The target was a bacterial damage-inducible protein.

Target sequence: MRYPSGNDGSDTSDGQGRVSAQVEEDEITGRIATLLIANGATVAVAETSAGGMISGALLGVPGASAWFGGGVIPYTAKVREAWLGLGADAFGHDGAVSATAAVRLAKAVRAVSGTTWGLAETGIAGPQSGRRSSKPAGLAFVAVAGPTSTPIVIEVRTGLDGRRENQEAFTSASLRAFLKVLESVPGQ

Starting minibinder sequence: MVKDADAKRLPNGKYEVRVRFVDPDGAEVTKTVTVKPAEDDLPAVRIPSADFDHIFVVVDIKR

The two are predicted to dock like this:
């Protein structure tokens, strides 16, 4: 059999893990959508190394046009300034992959989009190519900015060098962080 | 999770950050710390979480 239809994964050893991760992601994004709809709230996303996977996961929920304001991948300094108004000094001493940068991305995308929430990811998916940087592949910061609470930042450290694996981890962490923020804020 | 936070600017680039949050046991806690971020960085305070190993509250300074 060239390719099976079953979900038991007998011809691909990681098929069960991939199905389980997709079910978890669908549960998380479905819950996010429910909470946003219930509160009349909206979200916009700024991504870097996640490459649009966060926005893609959110848009996978039918009816997302009621609450998804948009997503951007402002990957270079020039584009970040042009799209989000974040100039060279916006990220402080720690640079683009930092808690400060994540917060400023989240607040900027929220402000430009006019949404209730801003969600941002900035990280290093790798691989680590023997760079002199002190920041490893698998490091990311995820920030959630809202109307009435102080931004929260999650630091992600996967310990992995695989680019796609890190992109998936950054996406999962972003969605989980956003869900936890939504669950903790009654009425917003 | 975080209920609120604020920062008071102090001399010499320091900030007194106060964070009110729900800890992993469900108790509401207030944590006050003094931090000195590098120039142009935002003040940040680590808080405990059941869901994330490294979670920070970052106080954005109004323009």
């Amino acid at each position: 059999m060239r390719y099976p239809s079953g979900n038991d994964g007998s011809d691909t050893s990681d098929g069960q893990g991939r199905v389980s991760a997709q079910v978890e992601e669908d549960e998380i994004t479905g819950r996010i959508a429910t909470l946003l709809i219930a509160n009349g709230a909206t979200v916009a996303v700024a991504e870097t190394s996640a490459g649009g996977m966060i926005s893609g996961a959110l848009l996978g929920v039918p009816g997302a046009s009621a609450w998804f304001g948009g997503g951007v991948i402002p990957y270079t300094a020039k584009v970040r300034e042009a799209w989000l108004g974040l100039g060279a000094d916006a990220f402080g001493h720690d640079g683009a992959v930092s808690a400060t940068a994540a917060v400023r991305l989240a607040k900027a995308v929220r402000a430009v989009s006019g949404t209730t929430w801003g969600l941002a990811e900035t990280g290093i998916a790798g691989p680590q190519s023997g760079r002199r940087s002190s920041k490893p592949a698998g490091l990311a910061f995820v920030a959630v900015a809202g109307p009435t609470s102080t931004p929260i930042v999650i630091e992600v450290r996967t310990g992995l060098d695989g680019r796609r694996e890190n992109q998936e981890a950054f996406t999962s962490a972003s969605l989980r962080a956003f869900l936890k923020v939504l669950e903790s804020v009654p009425g917003q | 999770m975080v209920k609120d936070a604020d920062a008071k600017r102090l001399p010499n680039g320091k900030y007194e950050v106060r964070v009110r949050f729900v800890d992993p046991d469900g108790a509401e806690v207030t944590k006050t710390v003094t931090v000195k971020p590098a120039e142009d960085d935002l003040p940040a305070v680590r808080i405990p979480s059941a869901d994330f190993d490294h979670i920070f509250v970052v106080v954005d300074i109004k323009r």

Nothing here was measured; all structures and outcomes are computed predictions.

D53Y was expected to weaken the complex with the target. Binder loop residue Asp53 had no stable contact with the target, and the tyrosine found none either, so the contacts did not explain the loss. The starting design remained the current lead.

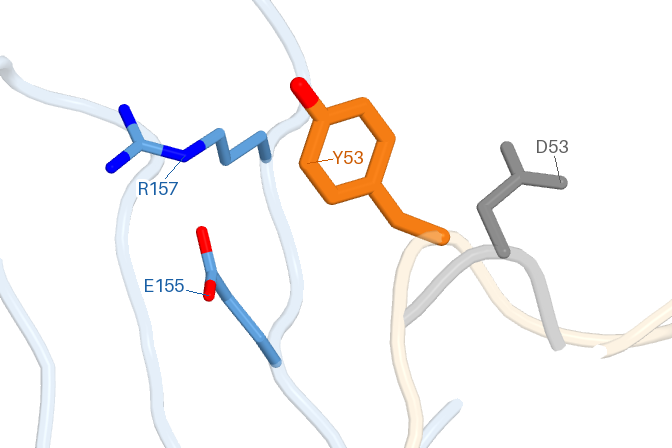
D53Y near target Glu155 and Arg157, with the old side chain gray, the new one orange and target residues blue. Dashes in these pictures mark polar contacts in a single prediction; only those that persist from model to model count as bonds in the text.

Computed for E39D with I55V: essentially unaltered binding. Binder loop residue Glu39 had only grazed target Gly92 and His93, whereas Asp39 made a backbone hydrogen bond with His93. In binder strand 5, the shorter Val55 kept target Ile154 but lost Ile152. Gain and loss may have cancelled, and neither edit was kept.

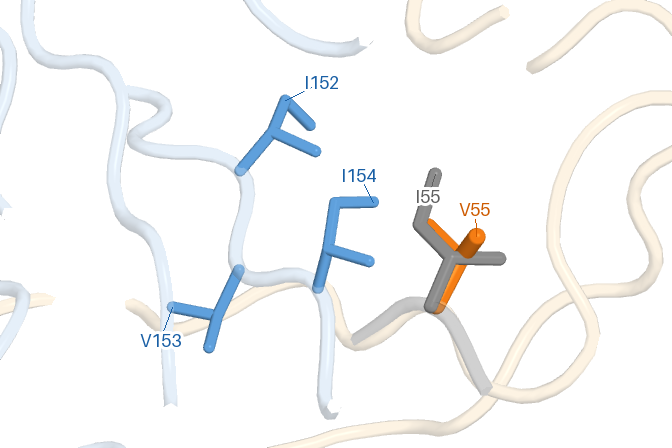
I55V beside target Ile152, Val153 and Ile154.

Swapping in A38H, D41T and F52T gave a far weaker predicted binder. In the binder's loops, Ala38 and Asp41 had rested on target His93, with Asp41 also hydrogen-bonding to its backbone, while Phe52 had lain against target Ile154, Arg176, Ala177 and Lys180. The new design could not be placed reliably, and no single edit could be blamed.

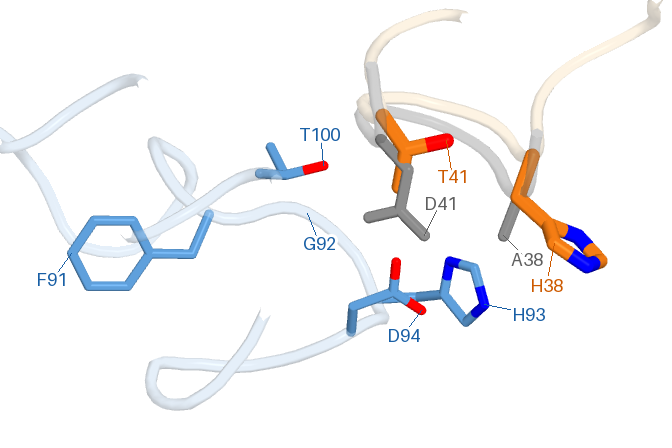
D41T and A38H around target Gly92, His93 and Asp94.

Where I55E was made, modelled affinity slipped. The glutamate still touched target Ile154 but lost Ile152, and binder Val58 lost its backbone hydrogen bond to target Pro151. A charged group probably suited these two isoleucines poorly and disturbed the pairing of binder and target strands.

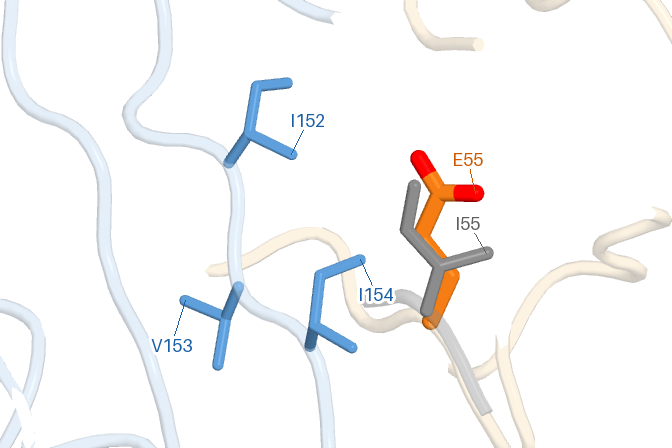
I55E beside target Ile152, Val153 and Ile154.

M1Y was expected to loosen the complex. The binder's first residue had nestled against target Ile152, Lys180 and Ser184; with tyrosine there, no dependable bound arrangement emerged. Flexible methionine may have fitted that spot better than a rigid ring, and it was retained.

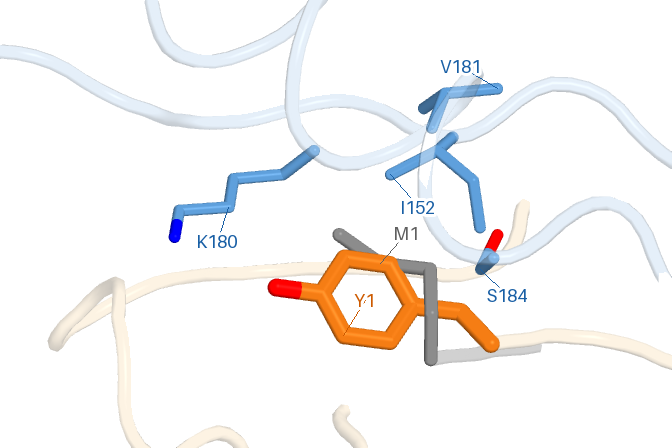
M1Y among target Ile152, Lys180, Val181 and Ser184.

Computed for V57A: tighter binding to the target. In binder strand 5, Val57 had pressed on target Thr150, while alanine only brushed Thr150 and Pro151. Reduced contact did not itself explain the gain, though a smaller side chain may have let the strands settle together more easily. This design became the current lead.

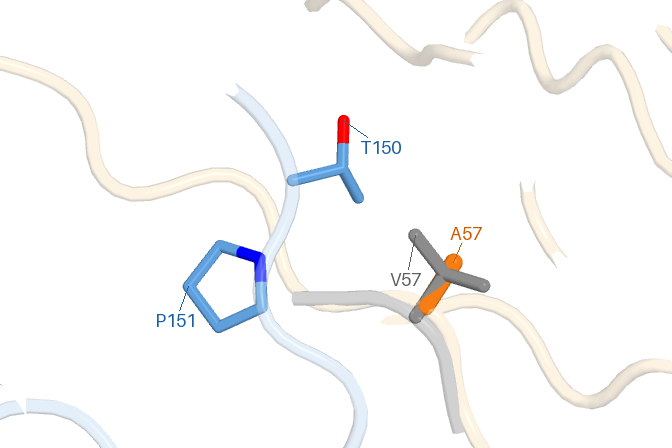
V57A next to target Thr150 and Pro151.

Introducing F52P and K62R left a much weaker binder in the prediction. No trustworthy placement on the target was found. Binder loop residue Lys62 had made no lasting contact, so the likelier cause was removal of the Phe52 ring from between target Ile154 and the helix bearing Arg176, Ala177 and Lys180.

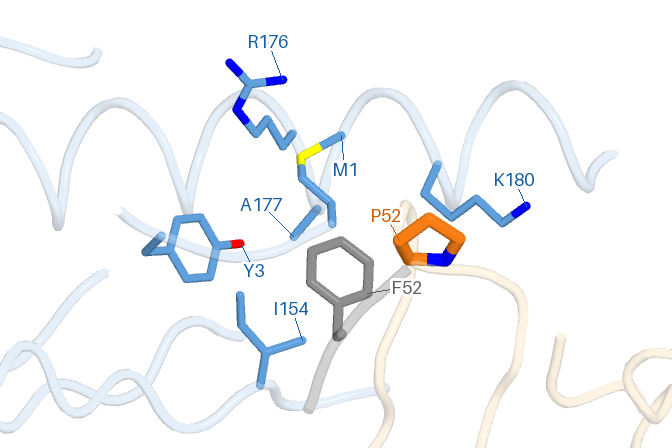
F52P overlaid on the earlier pose, near target Ile154, Arg176, Ala177 and Lys180.

With A38E and F52G, predicted affinity fell sharply. The binder's position became uncertain. Glycine offered no side chain to cover the target surface under binder Phe52, a plausible cause, although the new charge at loop position 38 could also have contributed.

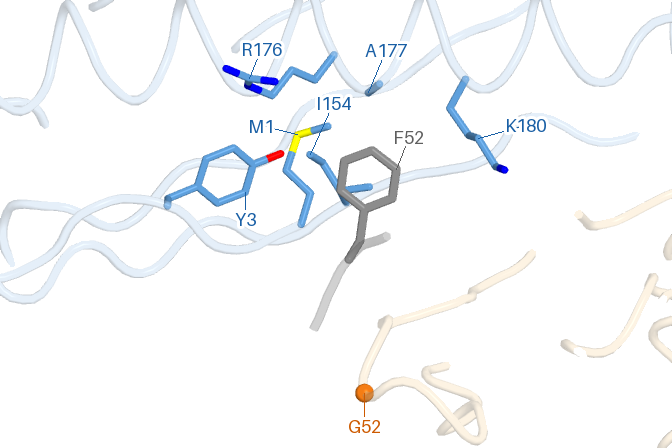
F52G superimposed on the earlier pose, with target Ile154, Arg176, Ala177 and Lys180.

D53Y, now made on the lead carrying Ala57, was again expected to weaken the complex. Neither aspartate nor tyrosine engaged the target consistently, leaving the cost unexplained by contacts.

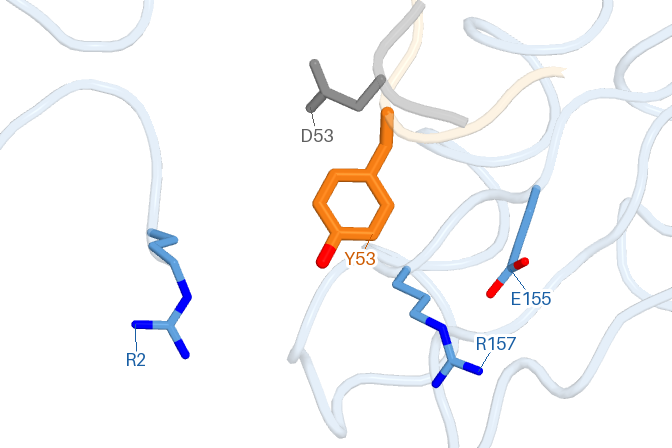
D53Y near target Arg2, Glu155 and Arg157.

Computed for F52L with D53Q: far weaker binding. The design had no reliable bound geometry. Leucine preserved the hydrophobic character of binder Phe52, which hinted that the patch around target Ala177 needed a broad, flat ring. However, the neighbouring edit, at a position already sensitive to change, clouded that reading.

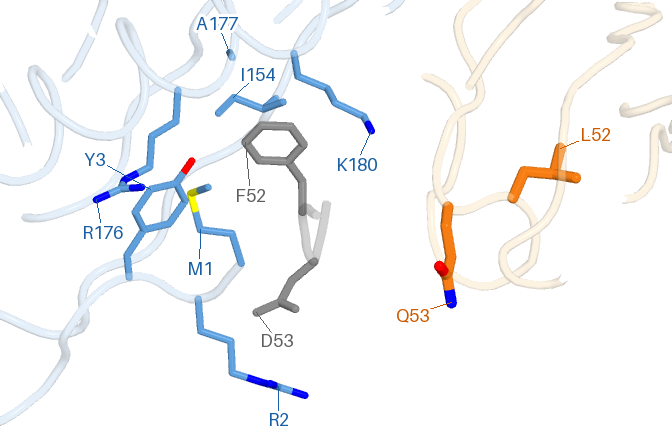
F52L and D53Q laid over the earlier pose, near target Ile154, Arg176, Ala177 and Lys180.

Swapping in A5F and A57Q produced a much poorer predicted binder. Ala5, in binder strand 1, had touched target Thr150 and hydrogen-bonded to it through the backbone, and binder Ala57 had skimmed the same residue. Enlarging both may have crowded that target loop, but the design could not be positioned well enough to tell.

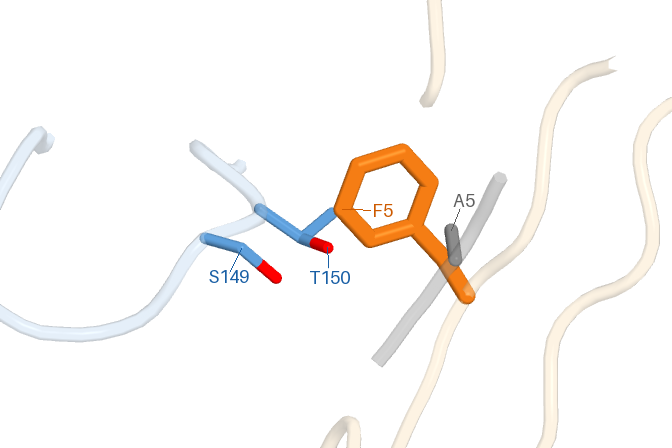
A5F overlaid on the earlier pose, beside target Ser149 and Thr150.

Where A50V and F52N were made, computed affinity dropped steeply. Binder loop position 50 had no regular contact before or after, while Asn52 kept none of phenylalanine's packing, as might be expected of a small polar group. Binder Asp51 also stopped leaning on target Lys180, and hydrogen bonds from binder Glu39 and Asp41 to target His93 and Asp94 disappeared. The current lead still carried only V57A.

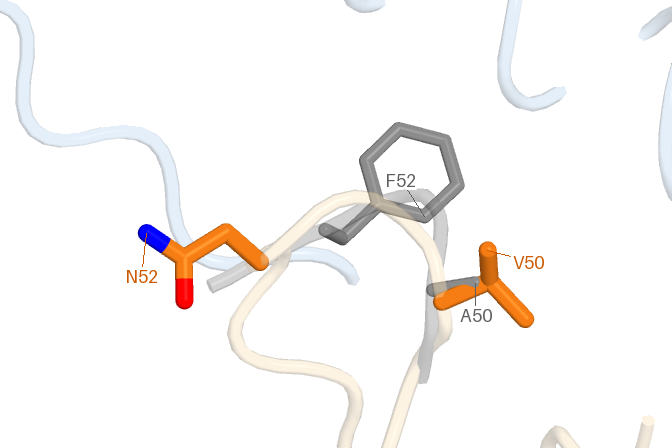
F52N and A50V, with the old binder laid onto the new pose and no target residue near enough to draw.

A5S with P43V was expected to strengthen the complex. Binder Ser5 stayed against target Thr150 and hydrogen-bonded to it, a natural pairing of small polar residues. Position 43, in binder strand 4, made no persistent contact either way, but the loop before it changed partners. Binder Asp40 gained a hydrogen bond to target Thr100 and a salt bridge to Arg104, while binder Ala38, Glu39 and Asp41 gave up interactions with target His93. Removing proline may have allowed this shift, though neither edit was tested alone. Both entered the current lead.

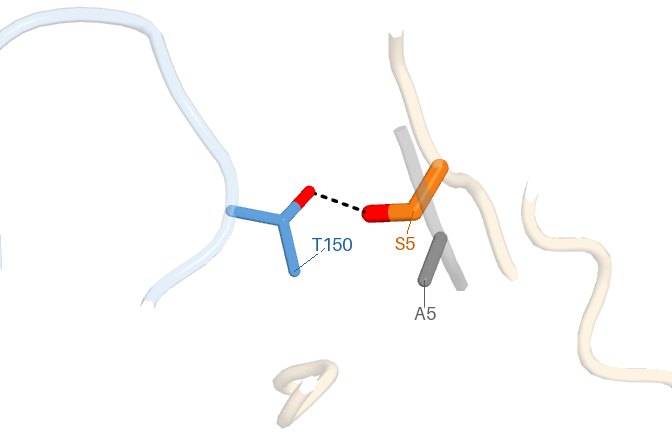
A5S beside target Thr150.

Computed for A44F, H54P and F56Y: tighter binding. In binder strand 4, Ala44 had lacked a stable contact, whereas Phe44 reached Ala99, Thr100 and Val103 on a target helix. Binder Pro54 and Tyr56 preserved the backbone hydrogen bonds to target Glu155 and Val153, respectively. Binder Val58 added packing against target Pro151 and Ile152, while binder Val2 left Ile152. The new hydrophobic cover on the helix was a plausible contributor, but the credit belonged to the set, and all three were carried forward.

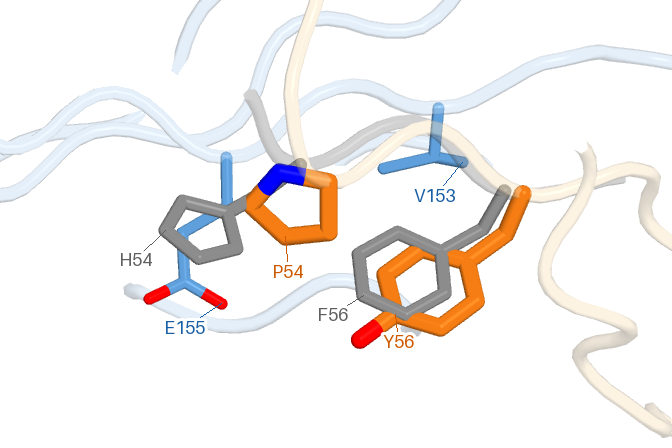
H54P and F56Y along target Val153 and Glu155.

Introducing D53Y and I55E left a weaker predicted binder. Binder Tyr53 now lay along target Ile154 through Arg157, where aspartate had only grazed Glu155. Binder Glu55 kept both target isoleucines and formed a salt bridge with Lys180, but binder Met1 and Asp51 lost their hold on that lysine. The new salt bridge thus replaced an existing one, perhaps at the cost of putting charge on a hydrophobic surface.

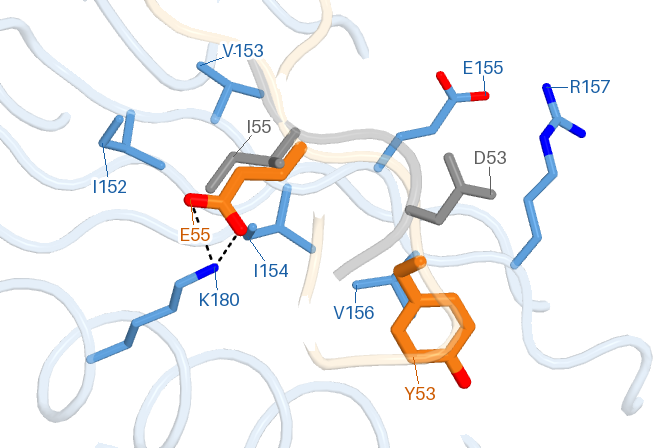
I55E and D53Y with target Ile152 through Arg157 and Lys180.

With K8R, D53Y and I55E, modelled affinity declined. Position 8 in binder strand 1 stayed out of the interface. Tyr53 and Glu55 behaved as in the previous design, and target Lys180 again lost binder Met1 and Asp51. An added hydrogen bond from binder Tyr56 to target Glu155 did not make up the difference.

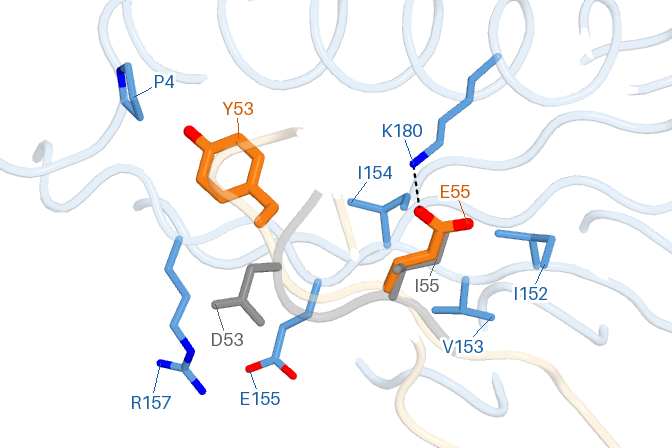
D53Y and I55E near target Ile152, Ile154, Glu155, Arg157 and Lys180.

S49N, D53Y and I55E together were expected to weaken the complex. Binder loop residue Asn49 made a glancing contact with target Lys180 that serine had lacked. Binder Tyr53 met target Ile154, Val156 and Arg157, and Glu55 again paired with Lys180. Binder Met1 and Asp51 lost packing on that lysine, and binder Phe52 lost target Ile154, suggesting that the new contacts displaced more useful ones. The current lead stood.

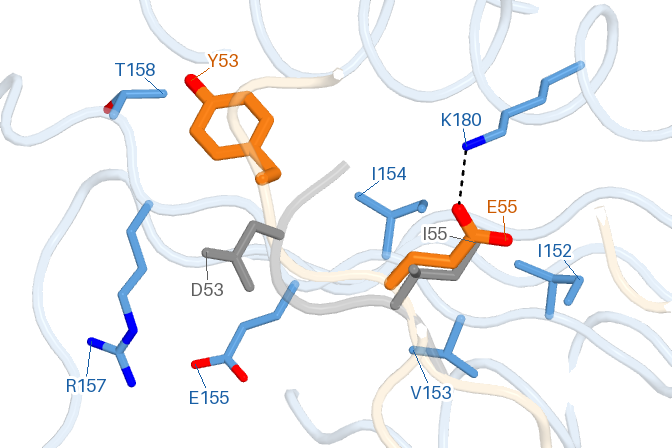
I55E and D53Y alongside target Ile152, Ile154, Arg157 and Lys180.

Computed for L42N with F52K: weaker binding. Leu42, in binder strand 4, had sat against target Thr100, Val103 and Arg104, but asparagine only skimmed that helix. Binder Lys52 left the phenylalanine site and merely brushed target Arg157. Binder Asp53 gained target Ile154 and Val156, while Asp51 lost its packing on target Lys180. Both edits traded hydrophobic packing for a polar side chain, so either could have been responsible, and neither was kept.

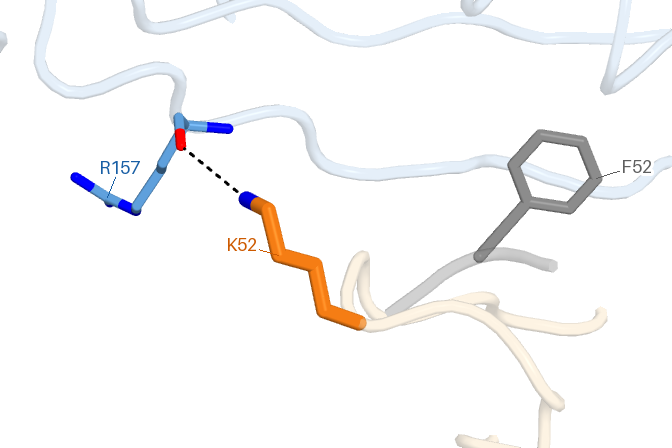
F52K near target Arg157, with the old binder laid onto the new pose.

The best design carried A5S, P43V, A44F, H54P, F56Y and V57A. It was predicted to bind far better than the start, with a confidently modelled interface.

Final sequence: MVKDSDAKRLPNGKYEVRVRFVDPDGAEVTKTVTVKPAEDDLVFVRIPSADFDPIYAVVDIKR

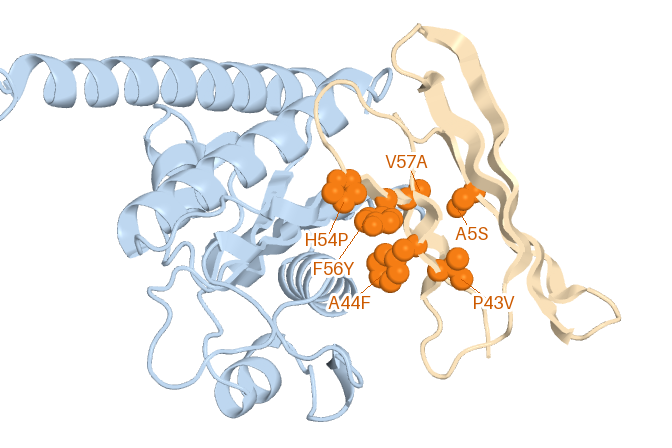
The final complex, with the target pale blue, the binder pale orange and side chains that differ from the start as orange spheres.

The predictions favoured a binder whose backbone at positions 54, 56 and 58 paired with target Glu155, Val153 and Pro151, flanked by hydrophobic side chains. On one side, binder Phe52, Ile55 and Met1 covered target Ile152, Ile154 and the helix bearing Lys180. On the other, binder Leu42, Phe44 and Val58 gathered around target Val103. Acidic residues at binder positions 51 and 60 met target Lys180 and Lys107, and small residues at 5 and 57 suited the space by target Thr150.

The predictions disfavoured every design that replaced binder Phe52, although each also carried another edit. They likewise went against tyrosine at 1 or 53, glutamate at 55, added bulk at 5 and 57 together and, less certainly, a polar residue at 42. Extra contacts brought no predicted benefit when they came at the expense of those already surrounding target Lys180.